# Editing a nanobody against an EthD family reductase

Target, an EthD family reductase from Alteromonadales: MLRVAVMYPNTIDADFDFDYFQYDHLPLVKKAYQAHGLVNLEFDIAVSTTGDNKAPYLAIAYLSFKDMAAFMAAMKAEGKMVNADVKNYTSIKPTIQISKSATC

Starting nanobody, numbered sequentially along the chain: DVQLVESGGGLVQAGGSLGLSCAASGTTTNIIFMGWYRQAPGKQREMVATSLGYGYLYYADSAKGRFTISRDNAKNTVYLQMNSLKPEDTAVYYCNYARLVGVFELEDYWGQGTQVTVSS

Backbone model:
């Protein structure tokens, strides 16, 4: 499975509407991509680190797709609409990591 | 913007080999996906192989073990070596270059396609 992590850096003056993200944006994303091989959508809201440092990310979204072909098809079909909604909850430029997911 | 030129298509007998290339010109900065799709008559266009960055290679099940994708980032060129060709590989082959925009959008570019015909 392919996993896409969308990580919002915890920077000074970062604006992030957690309620819009959780209750409006992520449901929109799920609905848009479920026809294009989206297998799972999860998210994290930062709590802390194991040290004395602030959490590096305010929030992280995890999208799991069947494979690379499904991911690219979803982005091509619905990505513009989904991307246009981001301004409604943040101006933060996220860090995006694409990984192969596995279980042990 | 980006202009893509495929070459290397043609007619080959089953079991034969072809090498495809796709050269990009124009503004190619931050293109991270370089790959190949194909479309047989009456079928949907399907991904054959794609390269992400320098290290990740994806192959469709129909291509695994027979096809090899490679890229030369200095020349903005992606290659597809096709070996052990079968009649079912007959299709128009398209190169596709793409970048991830914002959070969830791909901005992509397509070549005009090159015909590959595999005779039995």
């Amino acid at each position: 499975m392919l996993r896409v992590a969308v990580m919002y850096p915890n920077t000074i003056d970062a604006d992030f509407d957690f309620d819009y993200f959780q209750y409006d944006h992520l449901p929109l994303v799920k609905k848009a991509y479920q026809a294009h091989g989206l297998v799972n959508l999860e998210f994290d809201i930062a709590v802390s680190t194991t040290g004395d440092n602030k959490a590096p990310y305010l929030a992280i979204a995890y999208l799991s797709f069947k494979d690379m072909a499904a991911f690219m098809a979803a982005m091509k079909a619905e990505g513009k609409m989904v991307n246009a909604d981001v301004k409604n909850y943040t101006s933060i430029k996220p860090t995006i990591q694409i990984s192969k997911s596995a279980t042990c | 913007d980006v202009q893509l030129v495929e070459s290397g298509g043609g007619l080959v007998q089953a079991g034969g080999s072809l090498g495809l290339s796709c050269a990009a010109s124009g503004t190619t900065t931050n293109i991270i996906f370089m790959g190949w799709y194909r479309q047989a008559p009456g079928k949907q266009r399907e991904m054959v192989a794609t390269s992400l960055g320098y290290g990740y290679l994806y192959y469709a099940d129909s291509a695994k073990g027979r096809f090899t994708i490679s890229r030369d980032n200095a020349k903005n060129t992606v290659y597809l070596q096709m070996n052990s060709l079968k009649p079912e590989d007959t299709a128009v082959y398209y190169c596709n270059y793409a970048r991830l925009v914002g959070v969830f959008e791909l901005e992509d570019y397509w070549g005009q396609g090159t015909q590959v015909t595999v005779s039995s």

All structures and binding effects here are computed predictions, and experiments might show otherwise.

1. For L100R and E105D, both in CDR3, the model expected binding to fall. L100 had rested against target M75 and I96, whereas arginine only grazed I96. The shorter acid at 105 kept target K80 and N83 but lost G79. A charge probably suited that nonpolar patch poorly, though neither edit was tested alone. The starting design remained the template.

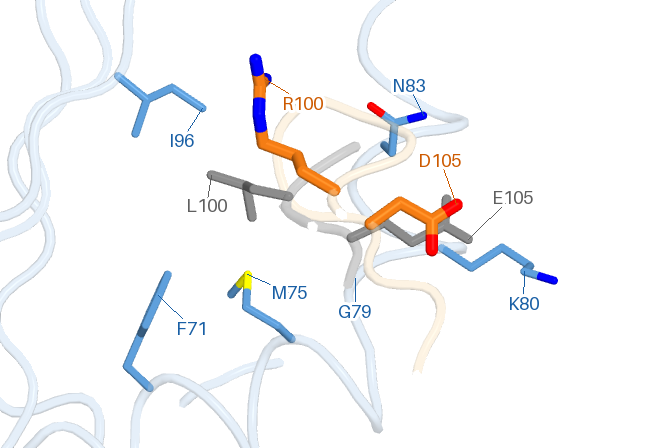
E105D and L100R near target M75, G79, K80, N83 and I96, with old side chains gray, new ones orange and target residues blue. These views use one predicted model apiece and draw its polar contacts as dashes; the discussion ignores those that don't recur across predictions.

2. V103P, F104Y and E105H in CDR3 were together predicted to enhance affinity. F104 had touched target V6, Y33, L63 and M75. Tyrosine instead lay against H25, V82, N83 and V86, with backbone hydrogen bonds to target Y33 and N83. P103 kept target P94 but lost V86 and a backbone bond to N83, while H105 retained the glutamate's partners. Binder V101 and L106 gained backbone bonds to N83 and M75, respectively, suggesting a better-seated loop. All three edits entered the template.

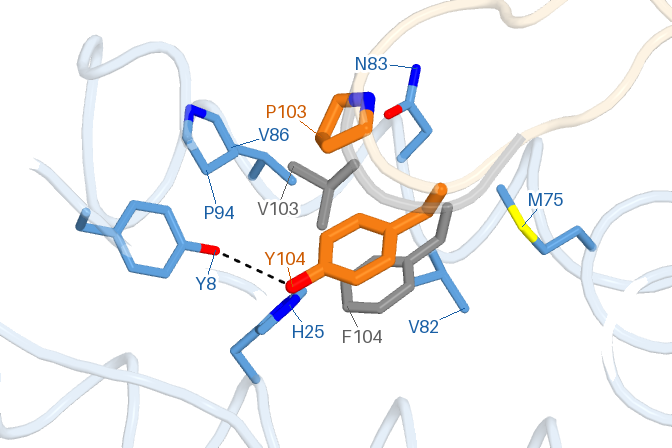
F104Y and V103P near target H25, V82, N83, V86 and P94.

3. With R99E in CDR3, the complex was expected to form more readily. Neither side chain touched the target steadily, but binder I31 and F33 gained contact with target I98, and T50 with M72. The charge reversal may have acted indirectly, through loop shape or overall charge. It was carried forward.

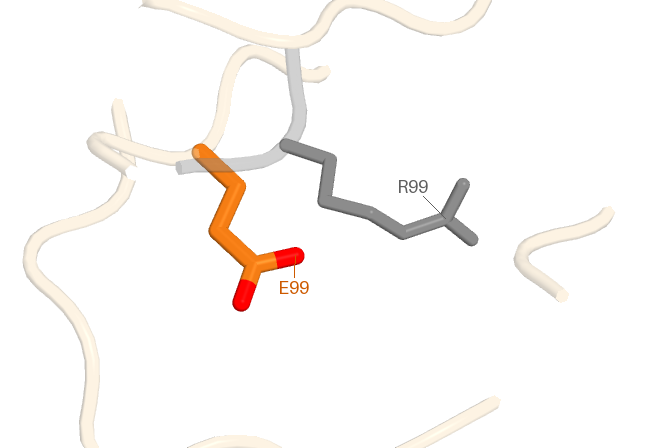
R99E, with no target residue close enough to draw.

4. Relative to the template, L52W in CDR2 greatly weakened the predicted association. Tryptophan kept leucine's contacts with target M68 and I98 and added F71 and M72. However, binder F33 lost M68 and F71, and I31 lost I98. The large ring seemed to gain its contacts by displacing its neighbors.

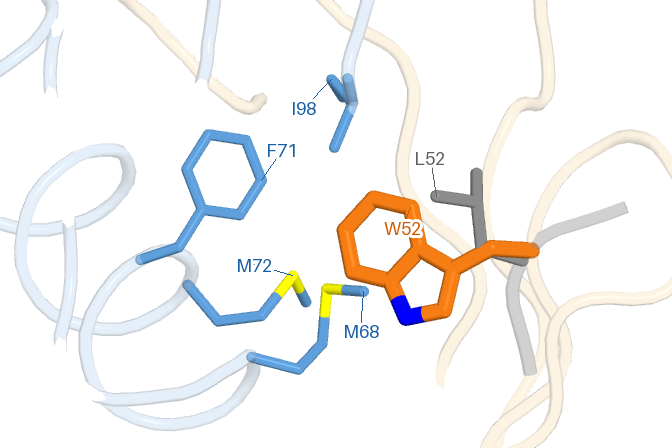
L52W near target M68, F71, M72 and I98.

5. For A98P in CDR3, the model expected binding to drop. Proline pressed against target M72 and K76, which alanine had only brushed. Elsewhere, binder I31 and L52 lost target I98, and Y58 lost a hydrogen bond to D67. The rigid residue may have shifted how the binder sat.

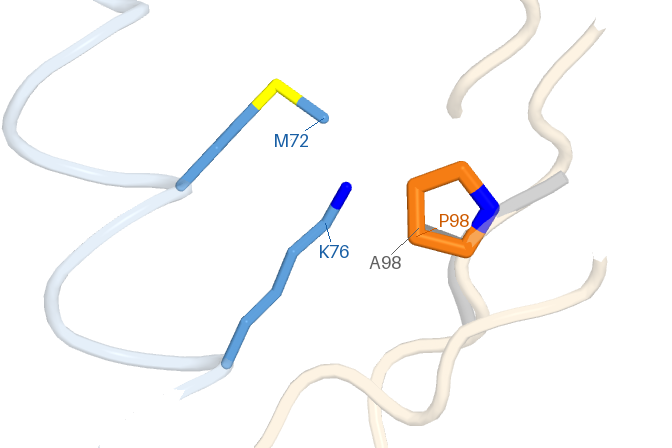
A98P near target M72 and K76.

6. Y104L in CDR3 was predicted to reduce affinity. In this template, tyrosine hydrogen-bonded to target H25 and nestled among V29, L63, V82, N83 and V86. Leucine turned to V4, F71, M75 and I96, giving up that bond and the backbone bonds to target Y33 and N83. A nonpolar side chain apparently could not replace a ring with a polar tip.

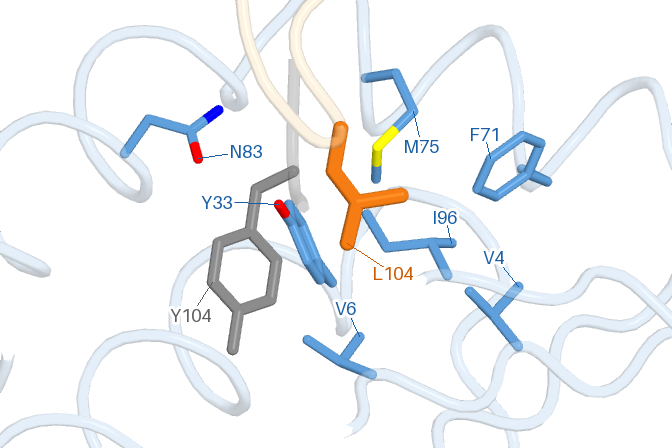
Y104L near target V4, Y33, F71, M75, N83 and I96.

7. With L52W in CDR2 and Y104Q and L106Q in CDR3, the complex was expected to form far less readily. The model could not place this binder reliably, so its contacts were unknown. L52W had already fared badly alone, and the glutamines removed both the tyrosine ring and a leucine that had lain against target M72, M75 and K76.

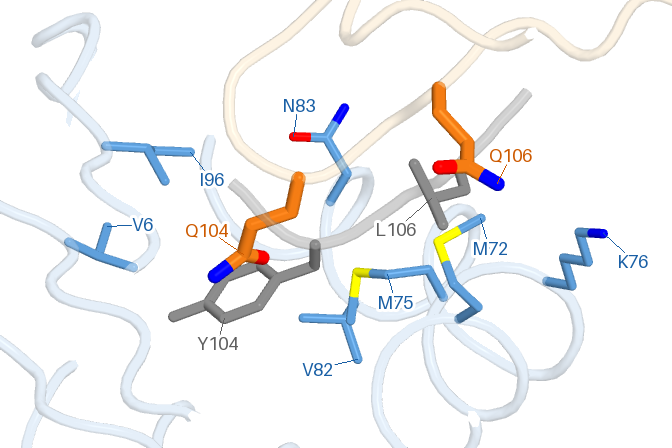
Y104Q and L106Q near target M72, M75, K76, V82 and N83.

8. N30G in CDR1 and L57A in CDR2 together strengthened the predicted association. Neither position had lasting contact with the target before or after, so the contacts did not explain the gain. Both edits joined the template.

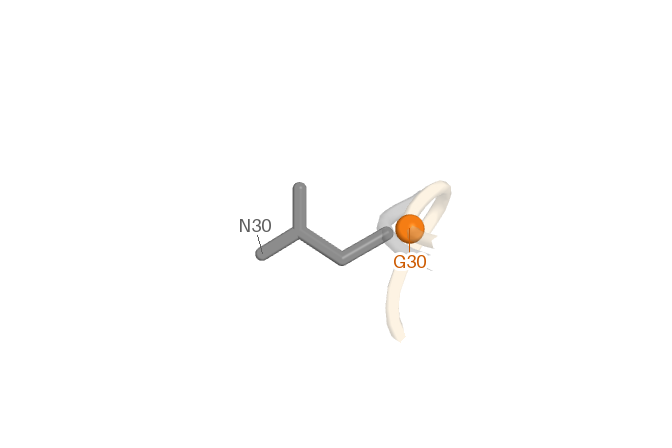
N30G, with no target residue close enough to draw.

9. For A98F, V101L and H105T in CDR3, the model expected binding to fall sharply. F98 reached target M72, M75 and K76, but position 101 lost its backbone bond to N83. H105 had hydrogen-bonded to the backbone of target M75 and K80, whereas threonine merely skimmed N83. Binder Y104 also lost V29, L63 and its bond to target Y33, suggesting that the loop had been unseated.

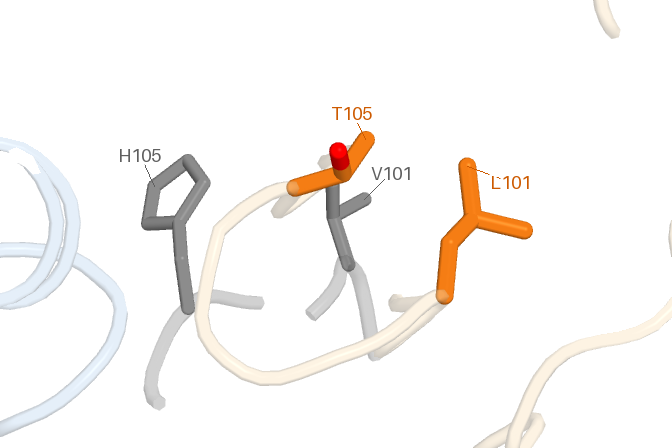
H105T and V101L, with the old binder laid onto the new pose and no target residue close enough to draw.

10. T50F, Y56E and Y58F in CDR2 were predicted to lower affinity. F50 kept target M72 but lost M68, and F58 kept M68 but lost D67 and A69. E56 formed a salt bridge with target K100 in place of tyrosine's packing against L2, M68 and K100. The new charge pair apparently did not offset the combined losses.

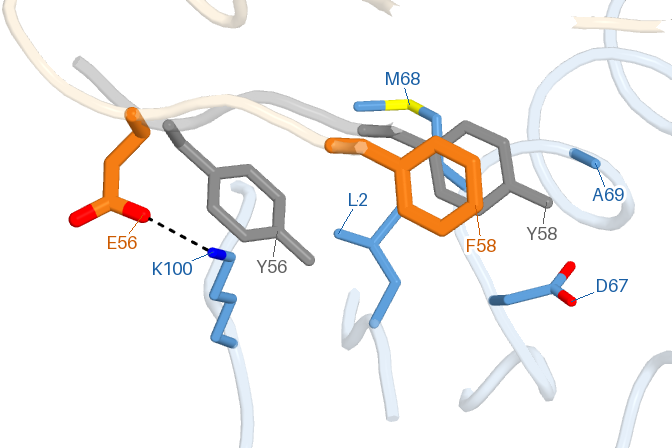
Y58F and Y56E near target L2, D67, M68, A69 and K100.

11. With T50V and L52M in CDR2 and D108W in CDR3, the complex was expected to form much less readily. V50 kept threonine's partners, and M52 added target M68 to I98. Tryptophan touched M72 and K76 but could not make aspartate's salt bridge to K76, and binder Y37 and N96 lost their hydrogen bonds to that lysine. Breaking this polar cluster was a plausible cause, though D108W was not tested alone.

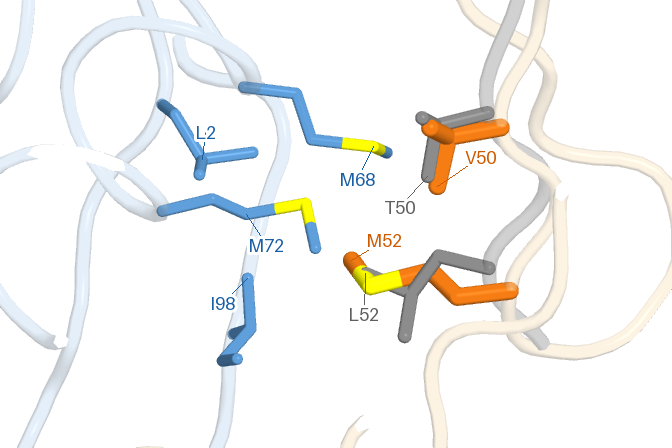
T50V and L52M near target L2, M68, M72 and I98.

12. Relative to the template, T50R in CDR2 greatly weakened the predicted association. Threonine had touched target M68 and M72, while arginine kept only M72. Binder I31 also lost I96 and I98, and F33 lost I98. A long, charged side chain probably disrupted this tightly fitted nonpolar patch.

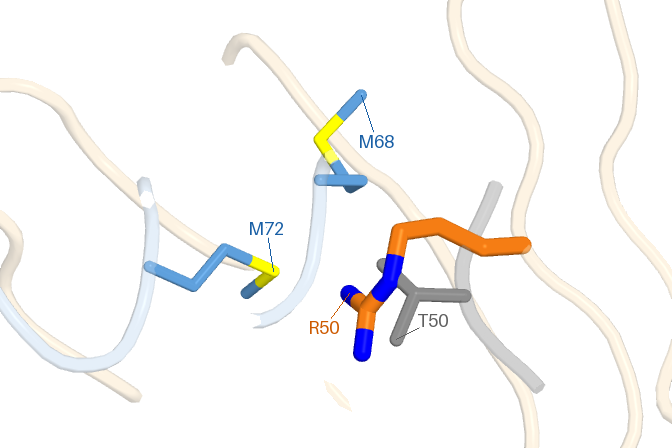
T50R near target M68 and M72.

13. For I31F in CDR1 with Y104F and H105D in CDR3, the model expected a steep fall in binding. F31 kept target I98 but lost I96. F104 touched V6, L63 and V82 but lacked tyrosine's hydrogen bonds. D105 stayed beside G79 and K80 without histidine's bonds to the target backbone. Each edit gave something up, so none could be singled out.

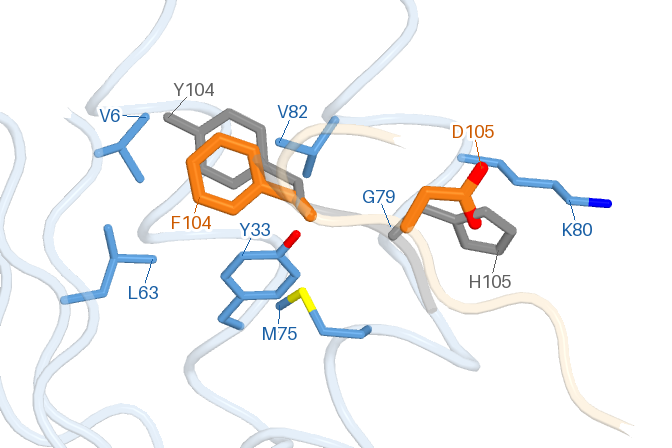
Y104F and H105D near target V6, L63, G79, K80 and V82.

14. Y56H in CDR2 and H105R in CDR3 were predicted to reduce affinity. H56 had no steady contact where tyrosine had covered target L2, M68 and K100. R105 still lay against G79 and K80 but lost the hydrogen bonds to the backbone of M75 and K80. Either loss could have mattered.

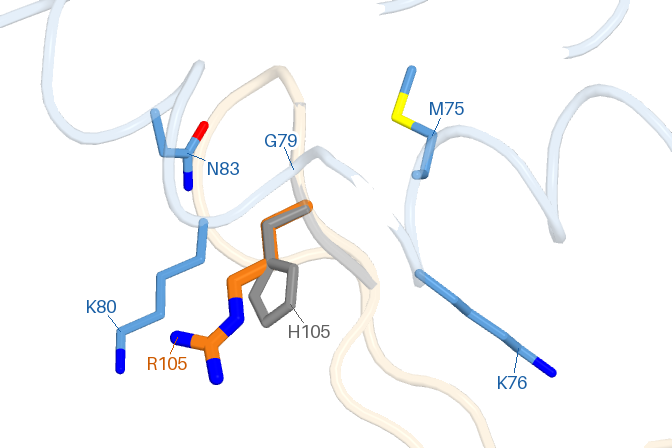
H105R near target M75, G79 and K80.

15. With F33Y in CDR1 and L100M and G102A in CDR3, the complex was expected to form far less readily. Binder F33 had spanned target M68, F71, M72 and I98, but tyrosine kept only M72. M100 left target I96 and just grazed F71, while A102 moved closer against N83. Binder I31 and T50 lost contacts too. The added hydroxyl may have suited this greasy surface poorly, although F33Y was not isolated.

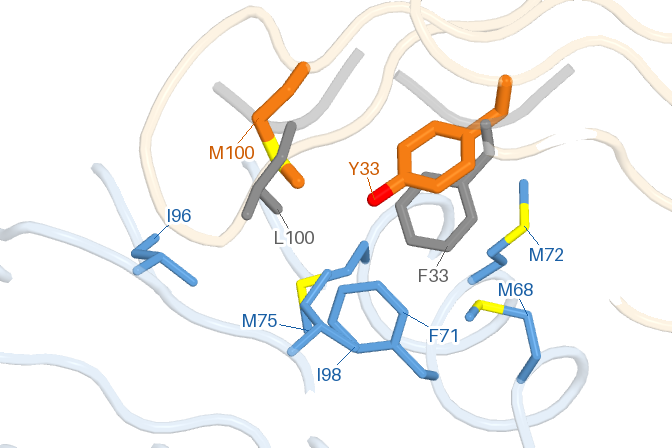
F33Y and L100M near target M68, F71, M72, I96 and I98.

16. Relative to the template, Y56M in CDR2 weakened the predicted association. Methionine held none of tyrosine's contacts with target L2, M68 and K100. Since histidine had also lost them, the position seemed to need tyrosine's broad ring and reach.

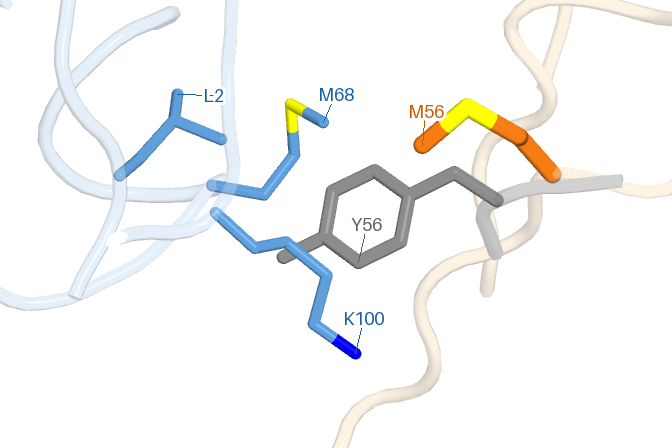
Y56M near target L2, M68 and K100.

17. For Y104I and D108E in CDR3, the model expected binding to drop greatly. Isoleucine touched target V6, L63 and M75 but made none of tyrosine's hydrogen bonds, and binder V101 lost its bond to N83. E108 preserved the salt bridge to target K76, although binder N96 lost its bond there. The earlier Y104L result pointed toward position 104, but the longer acid may have contributed.

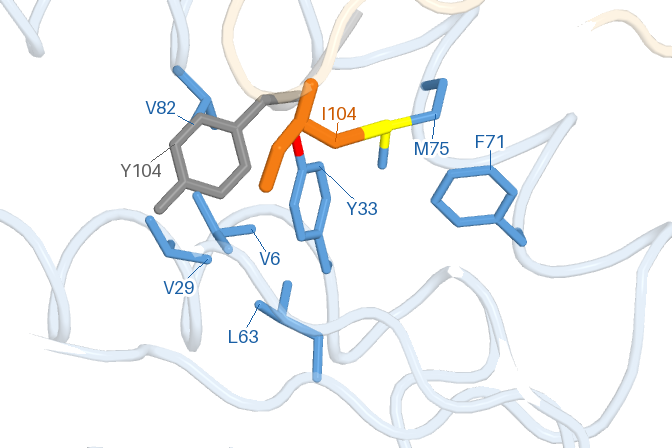
Y104I near target V6, V29, Y33, L63, M75 and V82.

The best design was variant 8, which carried N30G, L57A, R99E, V103P, F104Y and E105H. It was predicted to bind far better than the starting design, with a confidently modelled interface.

Final sequence: DVQLVESGGGLVQAGGSLGLSCAASGTTTGIIFMGWYRQAPGKQREMVATSLGYGYAYYADSAKGRFTISRDNAKNTVYLQMNSLKPEDTAVYYCNYAELVGPYHLEDYWGQGTQVTVSS

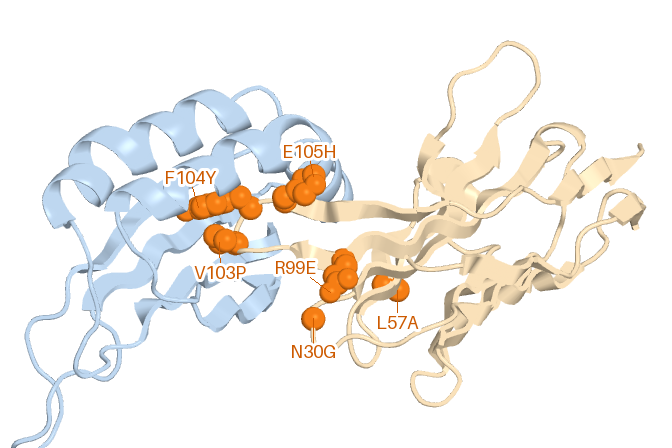
The whole final complex, with the target pale blue, the binder pale orange and side chains that differ from the start as orange spheres.

Against this target, the predictions favored a binder that held three regions. The first was the largely nonpolar surface around target M68, F71, M72, I96 and I98. It suited hydrophobic side chains at binder I31, F33, L52 and L100, a small residue at T50, and tyrosines at 56 and 58 along its edge. The second was the pocket around target H25, V82 and N83, which suited the ring and hydroxyl of binder Y104, flanked by P103 and by H105 and L106 bonding to the target backbone. The third was target K76, held by the acid of binder D108 and by hydrogen bonds from N96 and framework Y37.

The predictions disfavored tryptophan at binder position 52, arginine at 50, proline at 98, and replacing the tyrosine at 56 or 104. Extra contacts at one position often came with losses at others, so an edit was best judged across the whole interface. Positions without steady target contact also mattered, as the predictions favored E99 and the pairing of G30 with A57.